# Fitting a minibinder to an Asgard PEP-utilising enzyme mobile domain

The binder covered a surface of helices and loops, with a short run of threonines, several exposed hydrophobic side chains and some acidic groups. This surface belonged to a PEP-utilising enzyme mobile domain-containing protein from the Asgard group.

Target sequence: MFITIGIQMKKLGKGLSCASDKEVIGELVFIKTVQDVIALFDNAKGRICAVEDAGTTTLGPILQDLSGVICTTGGSGSHLAIVSREYDLPCIMALDMKPKKLKSLDGKNVKIVTKDDNLGILYLVDD

Starting minibinder, 63 residues: FRESENEAIRKTAEATGESEAKVRAEKDAFFARKAASGEPLPSPEVLLAQWRREKLKSWVRNQ

The predicted pose of the binder on its target:
């Protein structure tokens, strides 16, 4: 039995894609509060933000600057997904991941891959 | 949309310490200016995000 650790991208979960055929790599930042967003005003470029709330209230102010968005709730009709599509921003809604696991990814490099069948896959990227 | 708008006003007022009435009036003025500009409007969700971006960035600059 082989476990591929350390030298390959590890699939972390999957969900509903908000955009077609995109791949993006970035450092994951877990966002819970408006203060978390304000802290990123001058440092949002290249980040992939992870939230539990499918509304645009928290992430809205920085969405246009981000490289991608990940959400453990909602779906393709959620406000976050709608705005992400409008910005052509790669996003995963309803990611099949427990909130504690999502929070543990803060600061790690991840990859979003979106596919034609509205599937979004999240990978952990090794340095 | 209306629920997203009310939540955005509430959270913005909470973050800035302003009343919801003042924040709502400012949101309404922003939307009115965009509607009067003659340019095509983005979706209501995008417009709301644009308002909050400008509002919160301005507030941070004034601290």
């Amino acid at each position: 039995m082989f476990i591929t650790i350390g030298i390959q991208m590890k699939k972390l979960g999957k969900g509903l894609s908000c955009a077609s055929d995109k791949e993006v790599i970035g450092e994951l930042v877990f966002i819970k509060t408006v203060q978390d967003v304000i802290a990123l005003f001058d440092n949002a470029k290249g980040r992939i933000c992870a939230v539990e709330d499918a509304g645009t209230t928290t992430l809205g102010p920085i969405l246009q600057d981000l490289s991608g968005v990940i959400c453990t709730t909602g779906g393709s009709g959620s406000h976050l997904a709608i705005v992400s599509r409008e910005y052509d921003l790669p996003c995963i809604m309803a990611l099949d991941m427990k909130p504690k696991k999502l929070k543990s990814l803060d600061g790690k490099n991840v990859k979003i891959v979106t596919k034609d069948d509205n599937l979004g896959i999240l990978y952990l990227v090794d340095d | 949309f209306r629920e997203s708008e009310n939540e955005a006003i509430r959270k913005t007022a909470e973050a800035t310490g302003e009343s919801e009435a003042k924040v709502r009036a400012e949101k309404d003025a922003f939307f009115a200016r965009k509607a009067a500009s003659g340019e095509p409007l983005p979706s209501p969700e995008v417009l709301l995000a644009q308002w909050r971006r400008e509002k919160l960035k301005s507030w941070v600059r004034n601290q």

All structures and binding effects described here were computed, and would take experiments to confirm.

At the start, the binder's first helix touched target Val34, Thr57 and His79, and a loop reached target Glu86. Its third helix ran from target His79 and Val83, past Gly60 and Pro61, to Ile38 and Phe41. Each design was made from, and compared with, the best one so far, called the template.

## A8L

Introducing A8L into the binder lowered its predicted affinity. Binder Ala8, in the first helix, had only grazed target Thr57, and with leucine the complex could not be modelled reliably. There may have been little room beyond a methyl group.

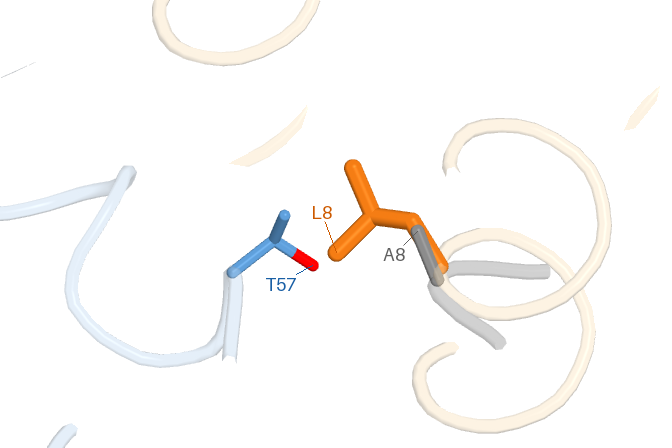
A8L beside target Thr57, with the old side chain gray, the new one orange and the target's residues blue. These views use one predicted model apiece and draw its polar contacts as dashes; some don't hold up in repeat predictions, and the text doesn't count them.

## R53M+K57R

Adding R53M+K57R was expected to make binding weaker. In the third helix, binder Arg53 had hydrogen-bonded to the target's Pro61 backbone, packed against Pro61 and Gln64, and formed a salt bridge with Asp65, while binder Lys57 lay against target Phe41. No dependable pose remained. Methionine cannot form that salt bridge, although either replacement could have been responsible.

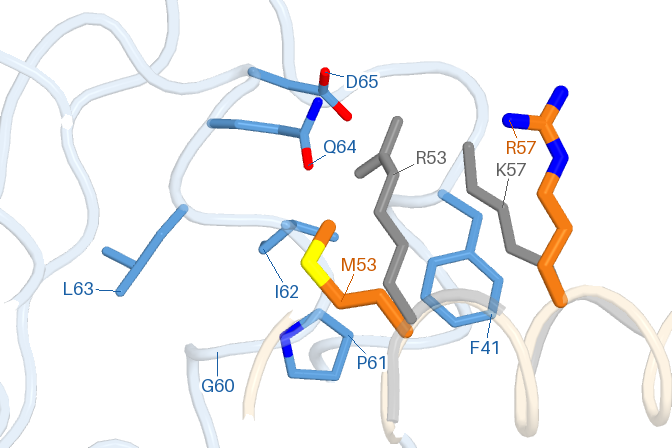
R53M+K57R laid onto the template's pose, near target Phe41, Pro61, Gln64 and Asp65.

## K11R

The K11R mutant looked like a step backward in the prediction. Binder Lys11, in the first helix, had rested against target Thr57, but arginine left the binder's placement uncertain. Both are positive, so the broader guanidinium group may have been the difficulty.

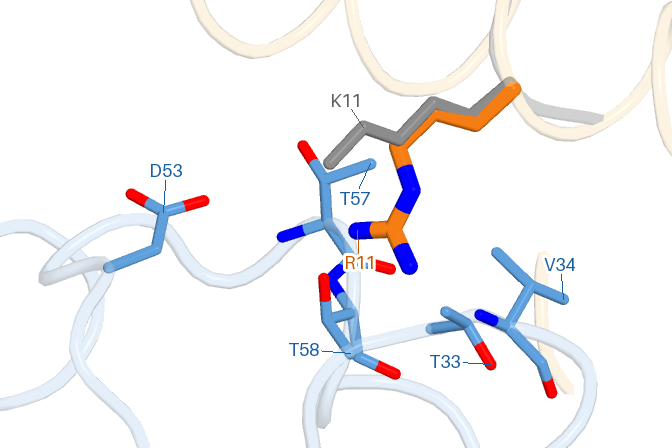
K11R laid onto the template's pose, near target Val34, Asp53, Thr57 and Thr58.

## K57Y

In a word, the forecast for K57Y was worse. Binder Lys57 had leaned on target Phe41, and the tyrosine variant found no convincing pose. Aromatic rings can pair well, but lysine's flexible chain perhaps fitted this spot more easily.

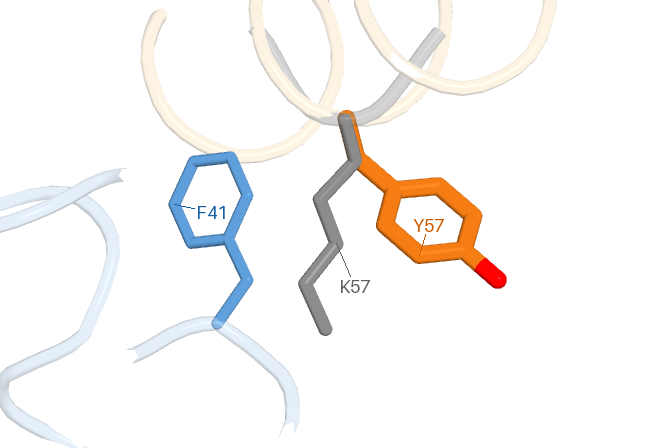
K57Y laid onto the template's pose, beside target Phe41.

## A49T+R52T

Here A49T+R52T lowered computed binding. In the third helix, binder Ala49 had sat against target Gly60, while binder Arg52 touched target Thr57 and Pro61 and hydrogen-bonded to the Thr57 backbone. The variant could not be placed with confidence. Threonine is bulkier than alanine, shorter than arginine and less suited to helices than either, so both replacements were suspects.

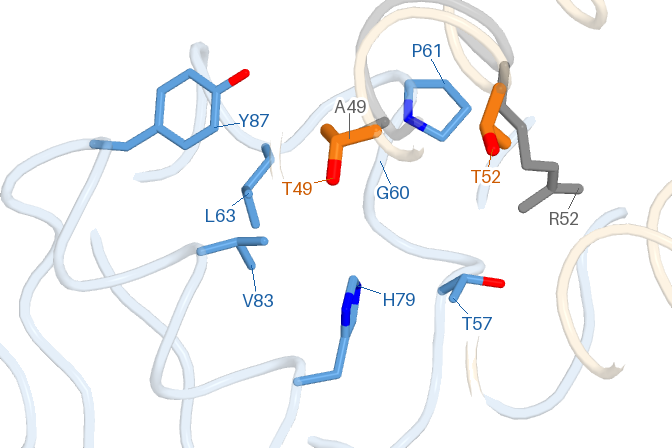
A49T+R52T among target Thr57, Gly60, Pro61 and their neighbours.

## L56P

Introducing L56P reduced the binder's modelled affinity. Binder Leu56 had made a hydrophobic contact with target Phe41, and no trustworthy arrangement emerged with proline. Lacking a backbone amide hydrogen, proline probably disturbed the third helix.

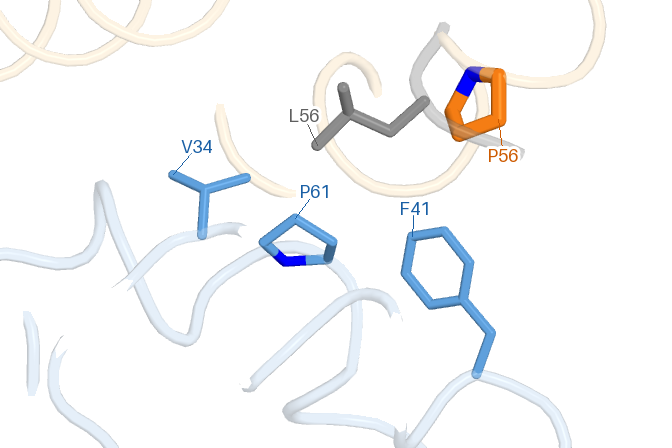
L56P laid onto the template's pose, near target Val34, Phe41 and Pro61.

## A49S

Adding A49S was predicted to make binding tighter. Binder Ser49 sat against target Gly60 just as alanine had, so the local contact did not explain the gain. Elsewhere, binder Glu7 gained hydrogen bonds to target Thr57, and binder Ala8 settled against that threonine as binder Lys11 left it. Hydrogen bonds were lost between the binder's Ser43 backbone and target Glu86, and between binder Glu45 and target His79. The binder may have reseated itself a little. A49S entered the template.

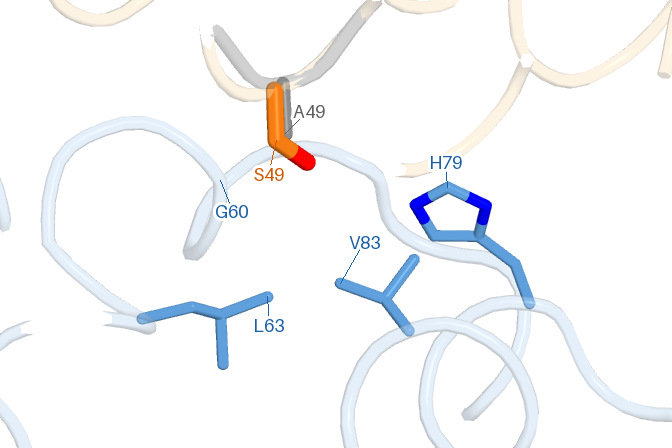
A49S with target Gly60, Leu63, His79 and Val83.

## S43K

Frankly, S43K looked like a large step backward in the model. Binder Ser43, in the loop, had still hydrogen-bonded to target Glu86, whereas lysine gave no reliable pose. An opposite charge seemed a poor substitute for a short, well-placed hydroxyl.

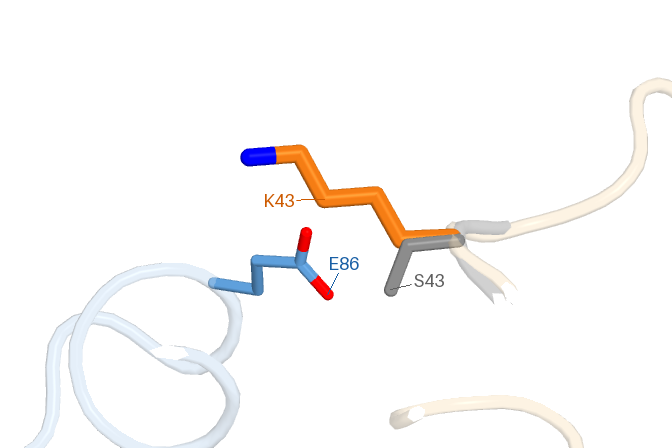
S43K laid onto the template's pose, beside target Glu86.

## S49H+Q50M

Summed up briefly, the prediction for S49H+Q50M was much worse. Binder Ser49 had nestled against target Gly60, while binder Gln50 only brushed target Tyr87. With both replaced, the pose became uncertain. Histidine may have crowded the close approach to glycine, but its effect was not separated from methionine's.

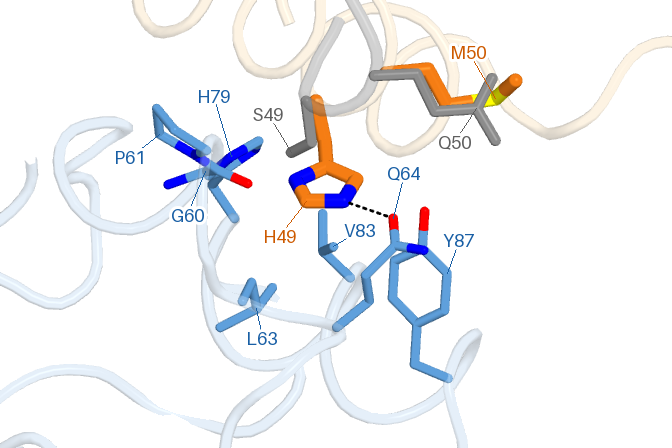
S49H+Q50M among target Gly60, Leu63, Val83 and Tyr87.

## E7K

Here E7K sharply lowered predicted binding. Binder Glu7, in the first helix, had hydrogen-bonded to target Thr56 and Thr57, despite lying near the like charge of target Asp53. Lysine would have removed that repulsion, yet no credible complex resulted, possibly because its charged amine cannot accept hydrogen bonds.

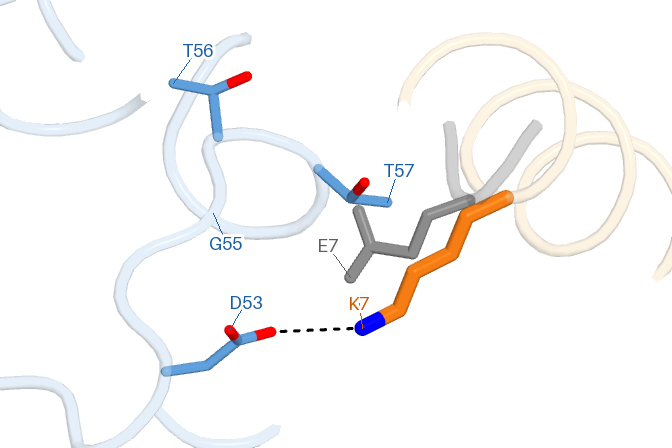
E7K with target Asp53, Gly55, Thr56 and Thr57.

## R53H

Introducing R53H greatly lowered the binder's computed affinity, and its position on the target became unclear. Histidine, shorter and mostly neutral, probably could not span the target's Pro61 backbone, Gln64 and Asp65 as binder Arg53 had. This time the arginine was replaced alone, which strengthened the case for its importance.

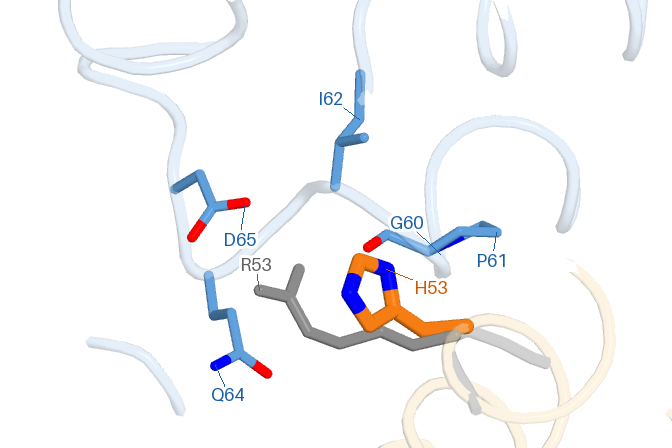
R53H laid onto the template's pose, near target Pro61, Gln64 and Asp65.

## E7F

Adding E7F was expected to make binding far weaker. Phenylalanine had no polar group to take over binder Glu7's hydrogen bonds to target Thr56 and Thr57, and no secure pose was found. As with lysine, losing the acceptor seemed to outweigh any relief from charge repulsion.

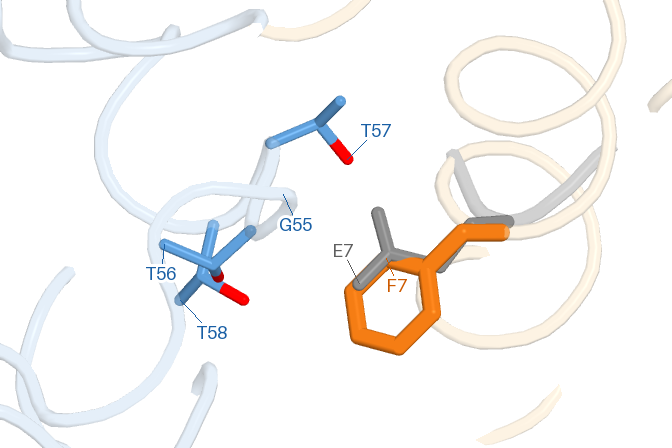
E7F with target Gly55, Thr56, Thr57 and Thr58.

## A15F

The A15F mutant looked like a major setback for predicted binding. Binder Ala15, in the first helix, had fitted against target Val34, and the variant had no well-defined placement. Although the chemistry stayed hydrophobic, the ring was probably too large.

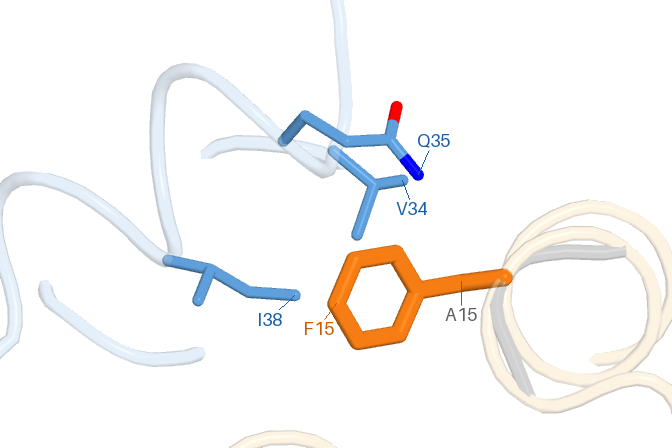
A15F laid onto the template's pose, near target Val34, Gln35 and Ile38.

## L56W

In short, the computed verdict on L56W was far worse. Binder Leu56's contact with target Phe41 gave way to an unreliable model. Tryptophan is compatible with helices, so this result and the proline one together suggested that leucine's size and shape mattered as well as an intact backbone.

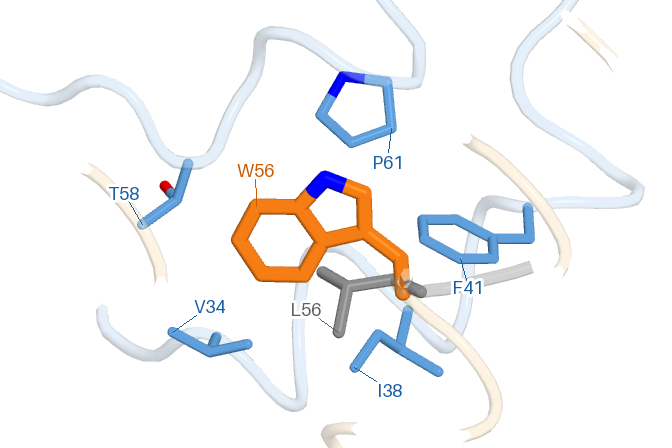
L56W among target Val34, Ile38, Phe41 and Pro61.

## E7D+K11L

Here E7D+K11L raised predicted binding. Binder Asp7 kept the hydrogen bonds to target Thr56 and Thr57, packed against both, and no longer lay close to target Asp53. Binder Leu11 exchanged lysine's hydrogen bond to target Thr58 for hydrophobic contact with target Val34. Binder Glu45 also regained its bond to target His79 while losing touch with target Val83. Less repulsion, better packing or both could have helped, and the two replacements joined the template together.

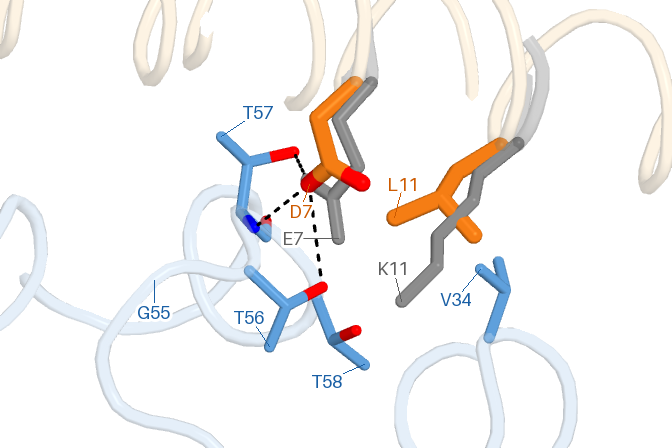
E7D+K11L with target Val34, Thr56, Thr57 and Thr58.

## D7Q

Introducing D7Q kept the binder's predicted affinity about the same. Binder Gln7 retained the hydrogen bonds and packing with target Thr57 but let go of target Thr56. Binder Leu11 left target Val34, and binder Glu45 lost its bond to target His79, touching target Val83 and approaching the like charge of target Glu86. A negative charge thus appeared dispensable at binder position 7. The template kept Asp7.

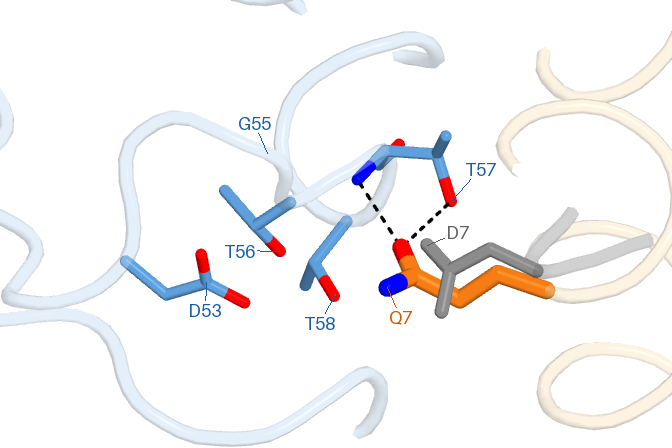
D7Q with target Asp53, Thr56, Thr57 and Thr58.

## R52M

Adding R52M was predicted to make binding much tighter. Binder Arg52 had hydrogen-bonded to target Thr57 and touched target Pro61, whereas Met52 packed against both without those bonds. A flexible nonpolar chain plausibly suited the threonine methyl and proline ring, while avoiding the cost of partly burying a charge. Binder Leu11 shifted from target Val34 to Thr58, and binder Asp7 stopped packing against target Thr56. R52M was carried into the template.

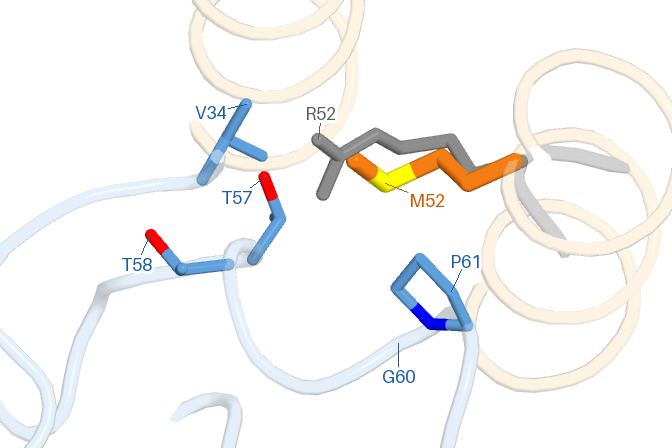
R52M with target Thr57, Thr58, Gly60 and Pro61.

## L11S

The L11S mutant looked like a big step backward in the prediction. Binder Ser11 touched target Thr58 as leucine had, but the binder adopted a different pose. That shared contact did not explain the loss. Perhaps leucine's nonpolar bulk had helped set the angle of the first helix, and the template kept it.

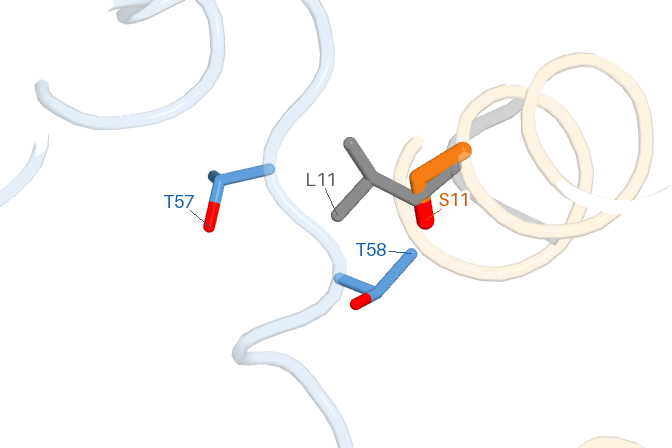
L11S near target Thr57 and Thr58, with the template laid onto the new pose.

## E7D+K11L+A49S+R52M

The best design overall carried these four replacements. It had a confidently modelled interface and was predicted to bind far better than the start.

Final sequence: FRESENDAIRLTAEATGESEAKVRAEKDAFFARKAASGEPLPSPEVLLSQWMREKLKSWVRNQ

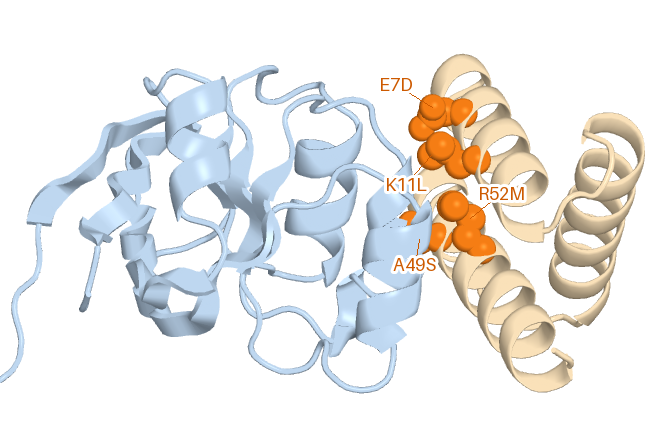
The whole final complex, with the target pale blue, the binder pale orange and the side chains of E7D+K11L+A49S+R52M as orange spheres.

## What the predictions favored

Around the target's threonines, the predictions favored a hydrogen-bond acceptor at binder position 7, with aspartate and glutamine about equal. They also favored leucine at 11, though its gain was seen only alongside Asp7. The clearest single improvement came from nonpolar methionine at binder position 52, against target Thr57 and Pro61.

Close approaches suited small binder residues: Ala8 at target Thr57, Ala15 at target Val34 and Ser49 at target Gly60. The target's Asp65 and Glu86 were best served by binder Arg53 and Ser43, respectively, and its Phe41 by binder Leu56 and Lys57. Binder Ser4, Glu45, Val46 and Val60 also made contacts but were never varied.

The predictions disfavored bulky side chains at the close approaches, proline in the third helix, lysine or phenylalanine at binder position 7, and arginine or serine at 11. Every design that introduced an aromatic ring fared worse, even beside hydrophobic target residues.